# Fitting a nanobody to a surface of small and polar residues

How does a binder grip a surface with few large hydrophobic side chains to bury? That was the problem at this site on an immunoglobulin-like domain-containing protein from Gammaproteobacteria, a patch of strands and loops rich in alanine, threonine and glutamine. All structures and binding effects described here were predicted by a model, and none is an experimental result.

Target sequence: TGNQGDQVLVTITADQTTVAENVKPTFTVQINKALANDLVVTLSNNAQVTIKAGQTAVSYEHAAQGDDVYKDSGEISLGIKSAADAGGRTFENLQLGGEASVK

Starting nanobody: QVQLQESGGGLVQAGGSLRLSCAASGSISSIINWGWYRQAPGKEREFVAAIDINGGTYYRDSVKGRFTISRDNAKNTVYLQMNSLKPEDTAVYYCAAETLDHPPFGLYWGQGTQVTVSS

Here is the predicted structure of the unmutated complex.
């Protein structure tokens, strides 16, 4: 994909396609460039992860039981609700990627 | 596994310069981002500078124009050139590397090198 100016793209990917029952799935949340301040990313389940200043990724471990409602197919699906830096500034060119799923 | 070893720290008078080095070994082909961080006694570790695999550089505002991060791919080494040093730059400086070749995302740190800037 080409650059449309200085966009900050936030994406989430599942680290596994499937997990055994009682195994906690993990997801990777990434940005396309490092930032000078921490970036707080809110996921669709309202969990927050922080990409620290100078870093481009962070891992999220989803709880296996009691913390989520599985879809009818037993699938865990997460998206990105929002992202803001720790100083409260918003990004004018912030793009949020699509959902990631694991069964 | 990635191992990182910093060098180049020391005692310098205000206004002086130092160059820090960070040599990487191990699974270095998976590194996608390098960073320098520092921690003064009693304070939280803070970001100083980063360089990504495409050569983009990023700096804490208080060091812009004084510090330069660079990378020598042939030596698997990242440098931090620190000019116009001030007493507030005194800290242990840590090198960090991010990898993306396995879940969960990998983050590796060196042991640190002391930088002391006297007035």
């Amino acid at each position: 994909t080409g650059n449309q100016g200085d966009q900050v793209l936030v994406t989430i990917t599942a680290d596994q396609t499937t997990v055994a029952e009682n195994v906690k799935p993990t997801f990777t949340v990434q940005i396309n460039k490092a930032l000078a301040n921490d970036l707080v990313v809110t996921l669709s389940n309202n969990a927050q992860v922080t990409i620290k200043a100078g870093q481009t990724a962070v891992s999220y471990e989803h709880a296996a039981q009691g913390d989520d409602v599985y879809k009818d197919s037993g699938e865990i699906s997460l998206g990105i609700k929002s992202a803001a830096d720790a100083g409260g500034r918003t990004f004018e060119n912030l793009q949020l990627g699509g959902e990631a799923s694991v069964k | 596994q990635v191992q990182l070893q910093e060098s180049g720290g020391g005692l310098v008078q205000a206004g002086g310069s130092l160059r820090l080095s960070c040599a990487a070994s191990g699974s270095i082909s998976s590194i996608i981002n390098w960073g320098w961080y520092r921690q003064a006694p009693g304070k939280e570790r803070e970001f100083v500078a980063a360089i990504d695999i495409n050569g983009g550089t990023y700096y804490r505002d208080s060091v812009k124009g004084r510090f330069t991060i660079s990378r020598d791919n042939a030596k698997n080494t990242v440098y931090l050139q620190m000019n116009s040093l001030k007493p507030e730059d005194t800290a242990v400086y840590y090198c960090a590397a991010e990898t993306l070749d396995h879940p969960p995302f990998g983050l590796y740190w060196g042991q640190g090198t002391q930088v002391t800037v006297s007035s």

Numbering is sequential along each chain and follows no antibody scheme. At the start, the binder's Asn33, Tyr37 and Glu98 hydrogen-bonded to the backbone of target Gly54, Ala53 and Thr56, respectively, while its framework residue Phe47 lay against target Ala36, Ala53 and Gly54. Each variant was made by mutating the parent, meaning the best nanobody up to that point.

## Asparagine in place of Phe105, isoleucine in place of Leu107

In the binder's CDR3, Phe105 rested on target Ala57 and Leu107 on target Gln55. The double mutant was predicted to bind worse, and the model could not place it reliably. Losing the aromatic ring may have cost packing, but the two mutations were not separated.

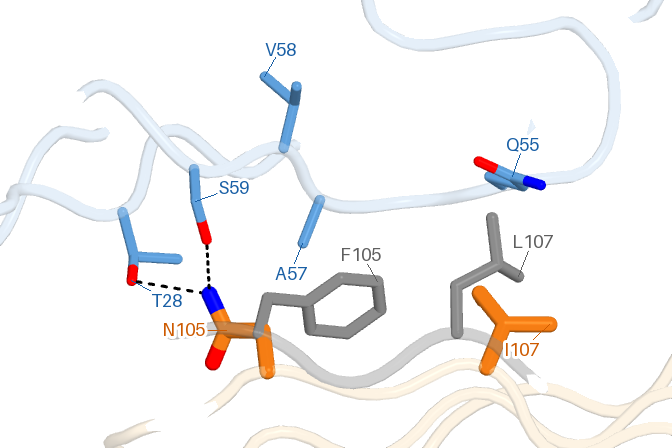
Asparagine in place of Phe105 and isoleucine in place of Leu107 near target Gln55 and Ala57, with old side chains gray, new ones orange and target residues blue. In every panel, a dashed line is a polar contact in that particular model; only those that persist from model to model count as bonds in the text.

## Arginine in place of Pro103, tyrosine in place of Phe105

Pro103, also in CDR3, touched target Asp15, while Phe105 met target Ala57. This pair was computed to be favorable, and the variant became the parent.

Arg103 formed a salt bridge with target Asp15 and a hydrogen bond to target Thr13. Tyr105 covered target Ala57 and Val58 and hydrogen-bonded to the Ala57 backbone. Both mutations added polar interactions while preserving packing, so either could have contributed.

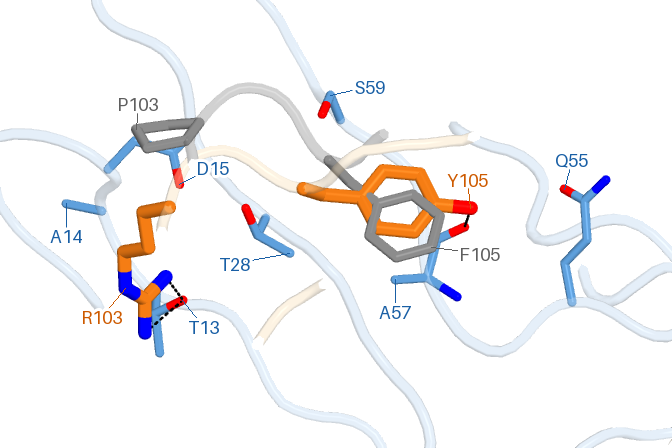
Arginine in place of Pro103 and tyrosine in place of Phe105, with target Thr13, Asp15 and Ala57.

## Leucine in place of Asn33

Asn33 in CDR1 hydrogen-bonded to the backbone of target Gly54 and leaned on target Thr56. By the model, this variant was far less likely to bind. No dependable pose emerged. Leucine is close to asparagine in size but has no amide, which suggested that the hydrogen bond mattered.

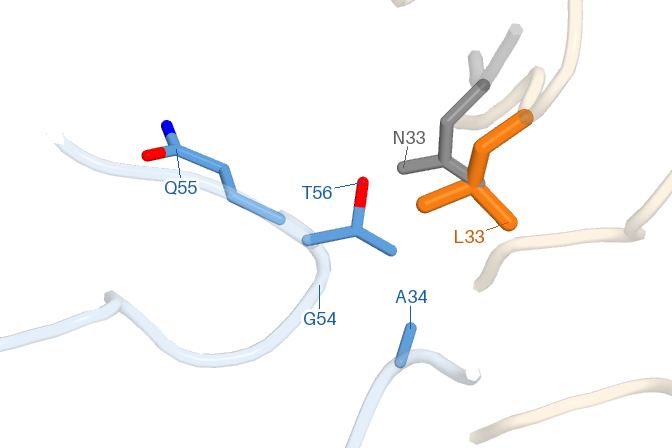
Leucine in place of Asn33, beside target Gly54 and Thr56.

## Serine in place of Ala50, alanine in place of Glu98

Ala50 in CDR2 only grazed target Gly54. Glu98 in CDR3 lay against target Gln55 and Thr56, hydrogen-bonding to the Thr56 side chain and the backbone of Thr56 and Ala57. Predicted binding became much worse, and the complex could not be modelled with confidence. Alanine cannot make glutamate's side-chain hydrogen bonds, a plausible cause, although the serine may also have hurt.

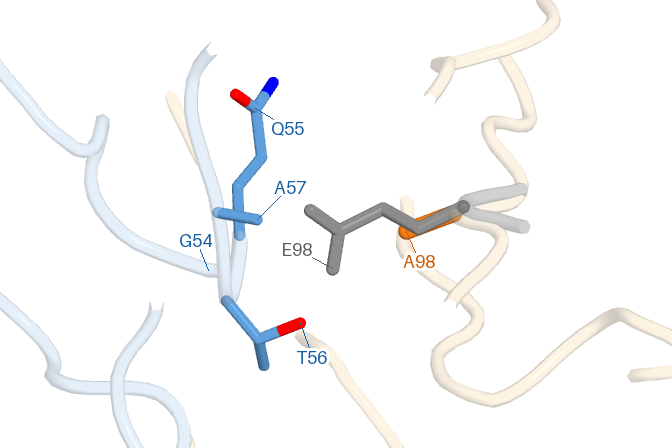
Alanine in place of Glu98, laid onto the parent's pose near target Gln55, Thr56 and Ala57.

## Glycine in place of Ala50, phenylalanine in place of Tyr58, aspartate in place of Leu100, alanine in place of Pro104

In CDR2, Ala50 brushed target Gly54 and Tyr58 rested on target Ala34. In CDR3, Leu100 just reached target Thr28 and Gln30, and Pro104 had no stable partner. The combination was computed to be about neutral, so the parent stayed.

Phe58 spread across target Ala34, Leu35, Ala36 and Gly54, while the other new residues made no lasting contact. Tyr105 gained contacts with target Thr28 and Gln30, but Asn33 lost its hold on target Gly54 and Thr56. Gains and losses may have cancelled.

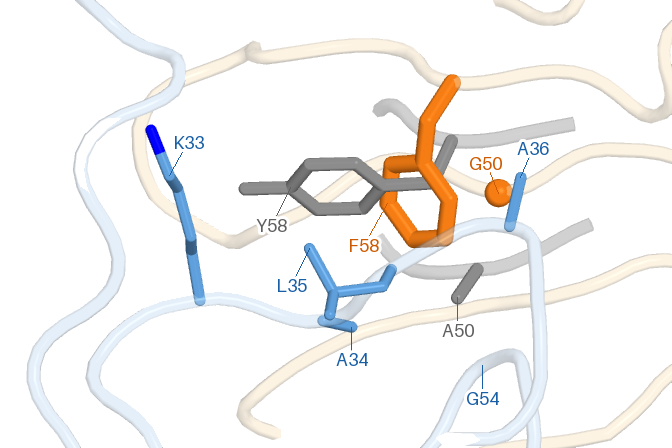
Phenylalanine in place of Tyr58 and glycine in place of Ala50, with target Ala34, Leu35, Ala36 and Gly54.

## Leucine in place of Ile32, lysine in place of Leu107

Ile32 in CDR1 made glancing contact with target Thr56, and Leu107 sat against target Gln55. The model judged this variant much less likely to bind and found no convincing placement. Putting a charge at a packing position may have been costly, though an effect on CDR1 shape was also possible.

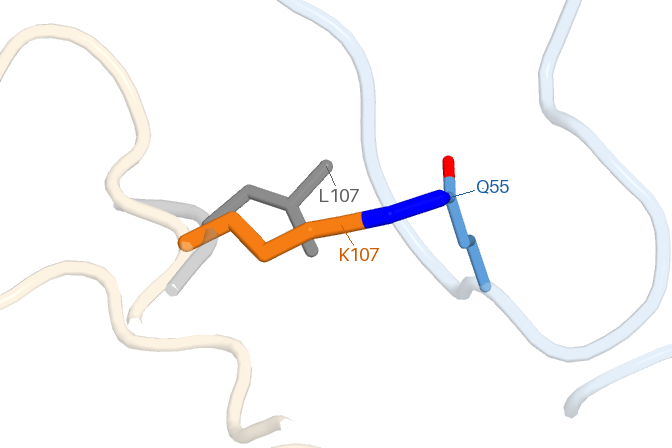
Lysine in place of Leu107, next to target Gln55.

## Phenylalanine in place of Tyr58, threonine in place of Leu100, lysine in place of Pro104, phenylalanine in place of Tyr105

Tyr58 touched target Ala34, Leu100 skimmed target Thr28 and Gln30, and Pro104 lacked a steady contact. Tyr105 lay on target Ala57 and Val58, bonded to the Ala57 backbone. Together, the mutations were computed to be unfavorable.

Phe58 met target Leu35 and Ala36, Thr100 found no stable partner, and Lys104 grazed target Asp15 and Thr26. Phe105 kept its packing and reached target Thr28 but lacked the hydrogen bond. Arg103 traded its target Thr13 bond and Asp15 salt bridge for a bond to the target Ala14 backbone. These polar losses probably outweighed the gains.

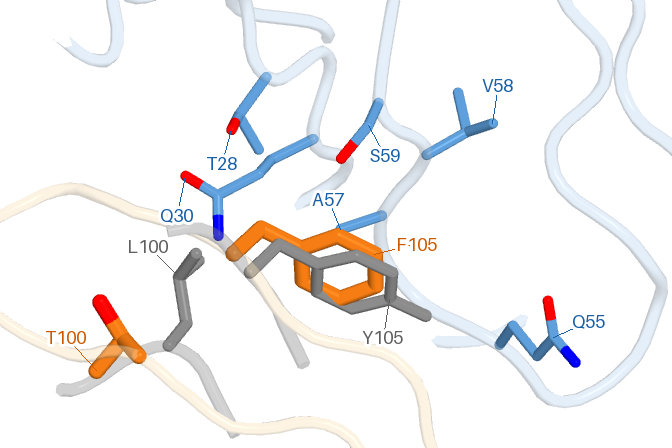
Phenylalanine in place of Tyr105 and threonine in place of Leu100, with target Thr28, Gln30, Ala57 and Val58.

## Tryptophan in place of Tyr58, arginine in place of Tyr105

The first tyrosine contacted target Ala34, and the second target Ala57 and Val58. Replacing both gave a variant predicted to bind far worse, with no trustworthy pose. Tryptophan may have crowded the target loop, or flexible arginine may have been a poor substitute for a flat ring.

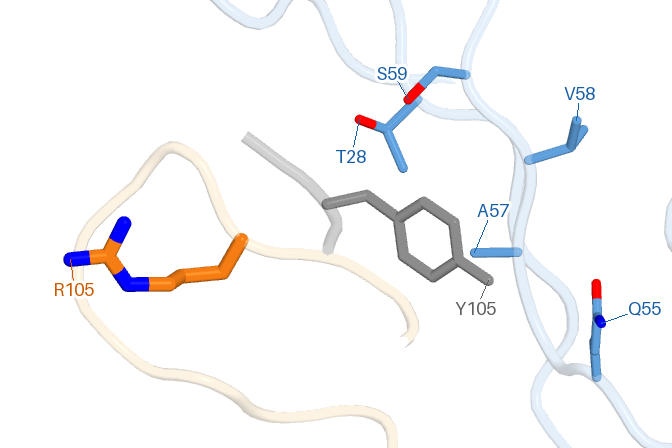
Arginine in place of Tyr105, overlaid on the parent's pose near target Ala57 and Val58.

## Leucine in place of Glu98, valine in place of Leu107

Both original residues touched target Gln55, and Glu98 also hydrogen-bonded to target Thr56 and Ala57. The computed effect was strongly unfavorable, and the binding geometry was left uncertain. Leucine probably deprived those polar groups of a partner, while the shorter valine may have reduced packing.

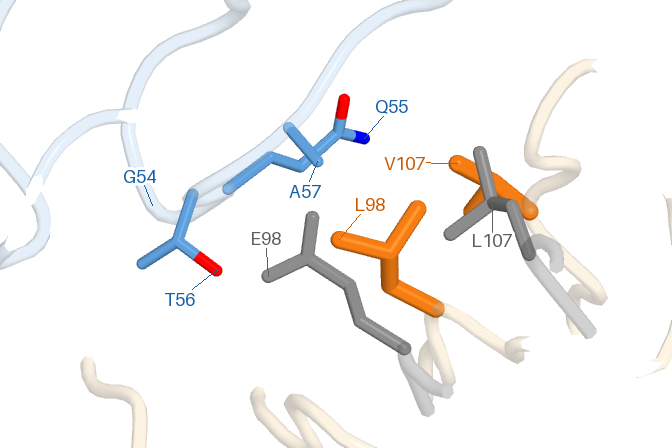
Leucine in place of Glu98 and valine in place of Leu107, with target Gln55, Thr56 and Ala57.

## Tyrosine in place of Ala50, asparagine in place of Tyr105

Ala50 scarcely met target Gly54, whereas Tyr105 engaged target Ala57 and Val58. Binding was far less likely, according to the model, which settled on no reliable arrangement. A large ring at position 50 could have clashed, and removing one at 105 could have left a gap.

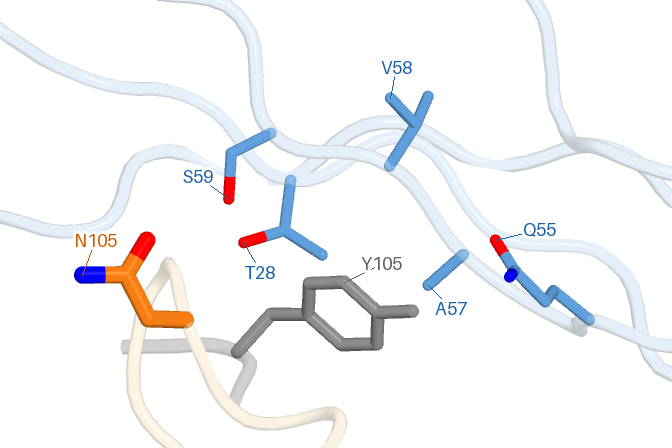
Asparagine in place of Tyr105, superimposed on the parent's pose beside target Ala57 and Val58.

## Lysine in place of Tyr105

This mutation alone removed the ring that covered target Ala57 and Val58, along with its bond to the Ala57 backbone. The variant was predicted to bind worse.

Lys105 made no persistent contact, and the pose shifted. Asn33 came away from target Thr56, and Arg103 lost its hydrogen bond to target Thr13 and salt bridge to target Asp15. Tyrosine therefore seemed to help position other parts of the interface.

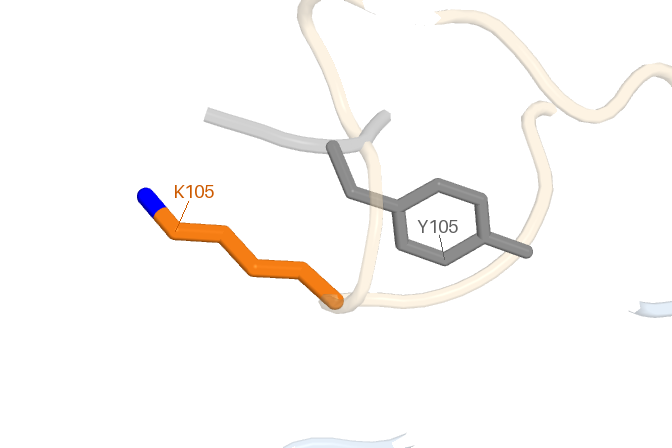
Lysine in place of Tyr105, with the parent laid onto the new pose and no target residue close enough to draw.

## Arginine in place of Asn33, glycine in place of Glu98

Between them, Asn33 and Glu98 hydrogen-bonded to the target backbone at Gly54, Thr56 and Ala57. Changing both was computed to be highly unfavorable. No credible complex was obtained, perhaps because glycine offered no side chain for bonding and arginine was too long for asparagine's place.

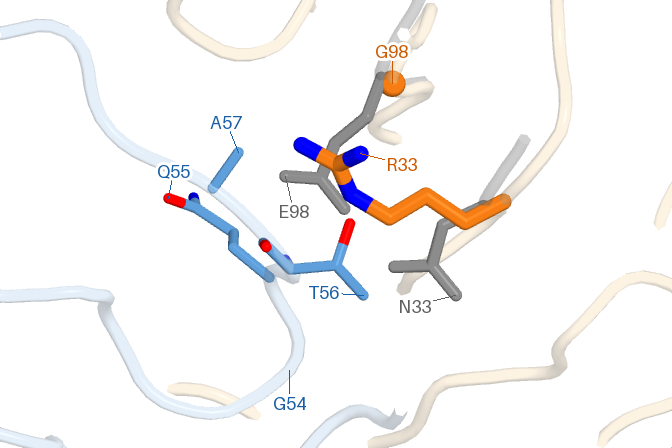
Arginine in place of Asn33 and glycine in place of Glu98, laid onto the parent's pose near target Gly54 through Ala57.

## Tyrosine in place of Glu98

Here only Glu98, the hydrogen-bond partner of target Thr56 and Ala57, was changed. The model predicted much worse binding and gave no secure pose. A carboxylate can accept several hydrogen bonds in a small space, which a bulky phenol probably could not reproduce. Loss of that group also fitted the results with alanine, leucine and glycine.

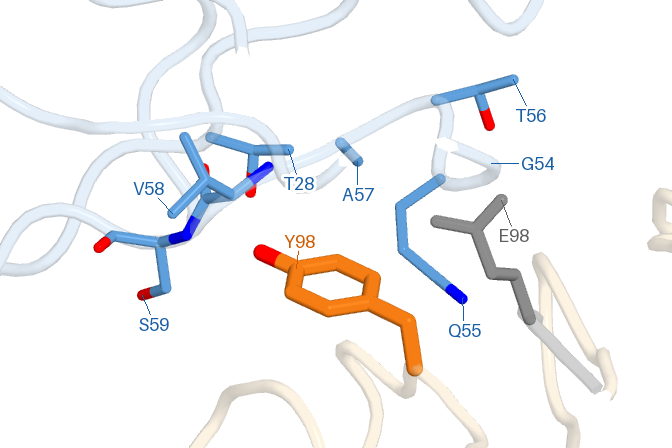
Tyrosine in place of Glu98, with target Gln55, Thr56 and Ala57.

## Leucine in place of Tyr58

In the parent, Tyr58 rested only on target Ala34. This single mutant was predicted to bind better and became the new parent.

Leu58 lay along target Ala34, Leu35 and Ala36, suggesting that a smaller aliphatic side chain suited this nonpolar stretch. Phenylalanine had reached the same loop without a net gain, though always alongside other mutations, so wider contact may not have been the whole explanation.

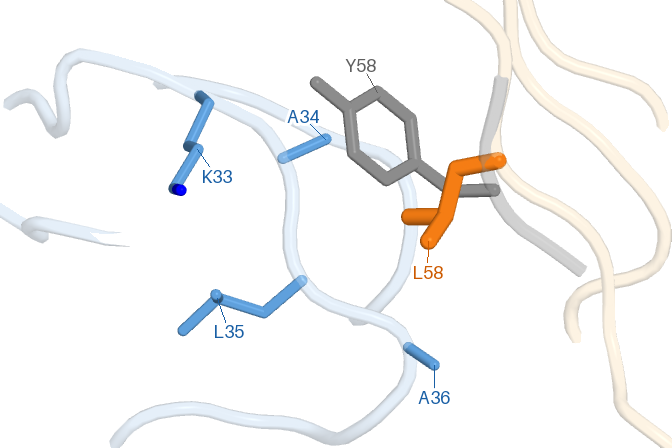
Leucine in place of Tyr58, beside target Lys33 through Ala36.

## Threonine in place of Ile28, aspartate in place of Gly56, isoleucine in place of Leu100, proline in place of His102

The binder's Ile28 (CDR1), Gly56 (CDR2) and His102 (CDR3) had no consistent target contacts, and Leu100 lightly touched target Thr28 and Gln30. By the model, this variant was more likely to bind, and all four mutations were carried forward.

Asp56 formed a salt bridge with target Lys33, as did the binder's unchanged Asp52. Ile100 settled against target Gln30 and Ala57, while binder Thr28 and Pro102 remained without steady partners. Charge pairing and closer packing were plausible causes, but no mutation was isolated.

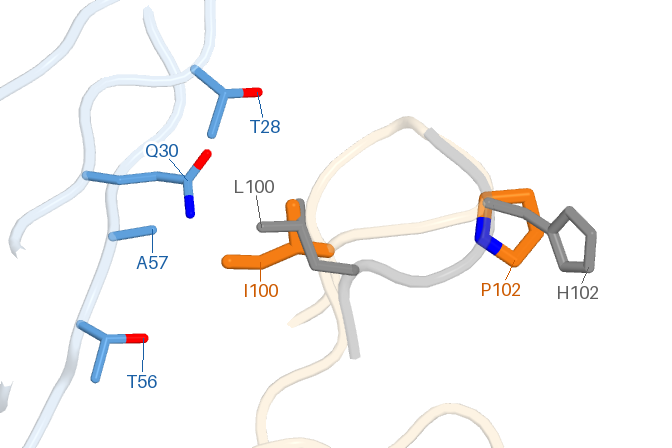
Isoleucine in place of Leu100 and proline in place of His102, with target Thr28, Gln30 and Ala57.

## Tryptophan in place of Arg103, methionine in place of Tyr105

Arg103 now hydrogen-bonded to target Thr13 and Thr28 and paired with target Asp15, while Tyr105 still held target Ala57 and Val58. The exchange was computed to be unfavorable.

Trp103 lay on target Thr13 and Asp15 and bonded to the Asp15 backbone, and Met105 touched target Gln30. Tyr37 gained a backbone bond to target Gly54, but Asn33 and Ile100 lost packing against target Thr56 and Gln30, respectively. The new contacts apparently did not make up for the salt bridge and the tyrosine's interactions.

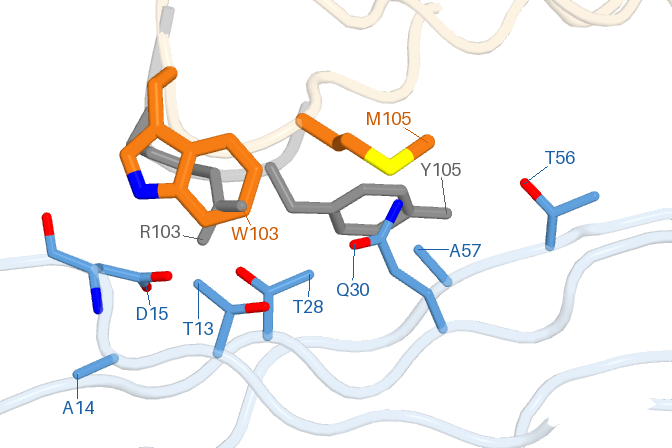
Tryptophan in place of Arg103 and methionine in place of Tyr105, with target Thr13, Asp15, Gln30 and Ala57.

## The final design and what the predictions favored

The best design carried Thr28, Asp56, Leu58, Ile100, Pro102, Arg103 and Tyr105. It was predicted to bind far better than the starting nanobody, with moderate confidence in the modelled interface.

Final nanobody: QVQLQESGGGLVQAGGSLRLSCAASGSTSSIINWGWYRQAPGKEREFVAAIDINGDTLYRDSVKGRFTISRDNAKNTVYLQMNSLKPEDTAVYYCAAETIDPRPYGLYWGQGTQVTVSS

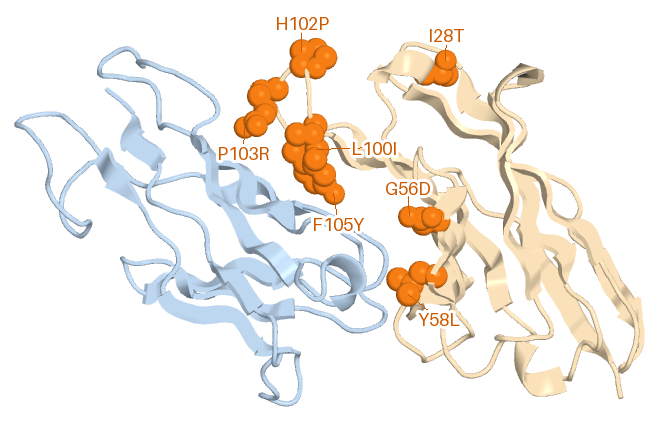
The final complex, with the target pale blue, the binder pale orange and side chains that differ from the start as orange spheres.

The predictions favored a binder that hydrogen-bonded to the target backbone from Ala53 to Ala57, using a small amide at binder position 33, a carboxylate at 98 and a tyrosine at 105. Framework Tyr37 and Phe47 also engaged this stretch but were never varied. Around that core, the favored design placed Leu58 on target Ala34 through Ala36, Ile100 on target Gln30 and Ala57, and Leu107 on target Gln55. It also matched charges, with Arg103 facing target Asp15 and Asp52 and Asp56 facing target Lys33, although that evidence came from combined mutations.

The clearest things to avoid, by the model, were replacing Glu98 or putting leucine at 33 or lysine at 105. Combined mutations also cautioned, less directly, against a large residue at 50, tryptophan at 58 and giving up Leu107.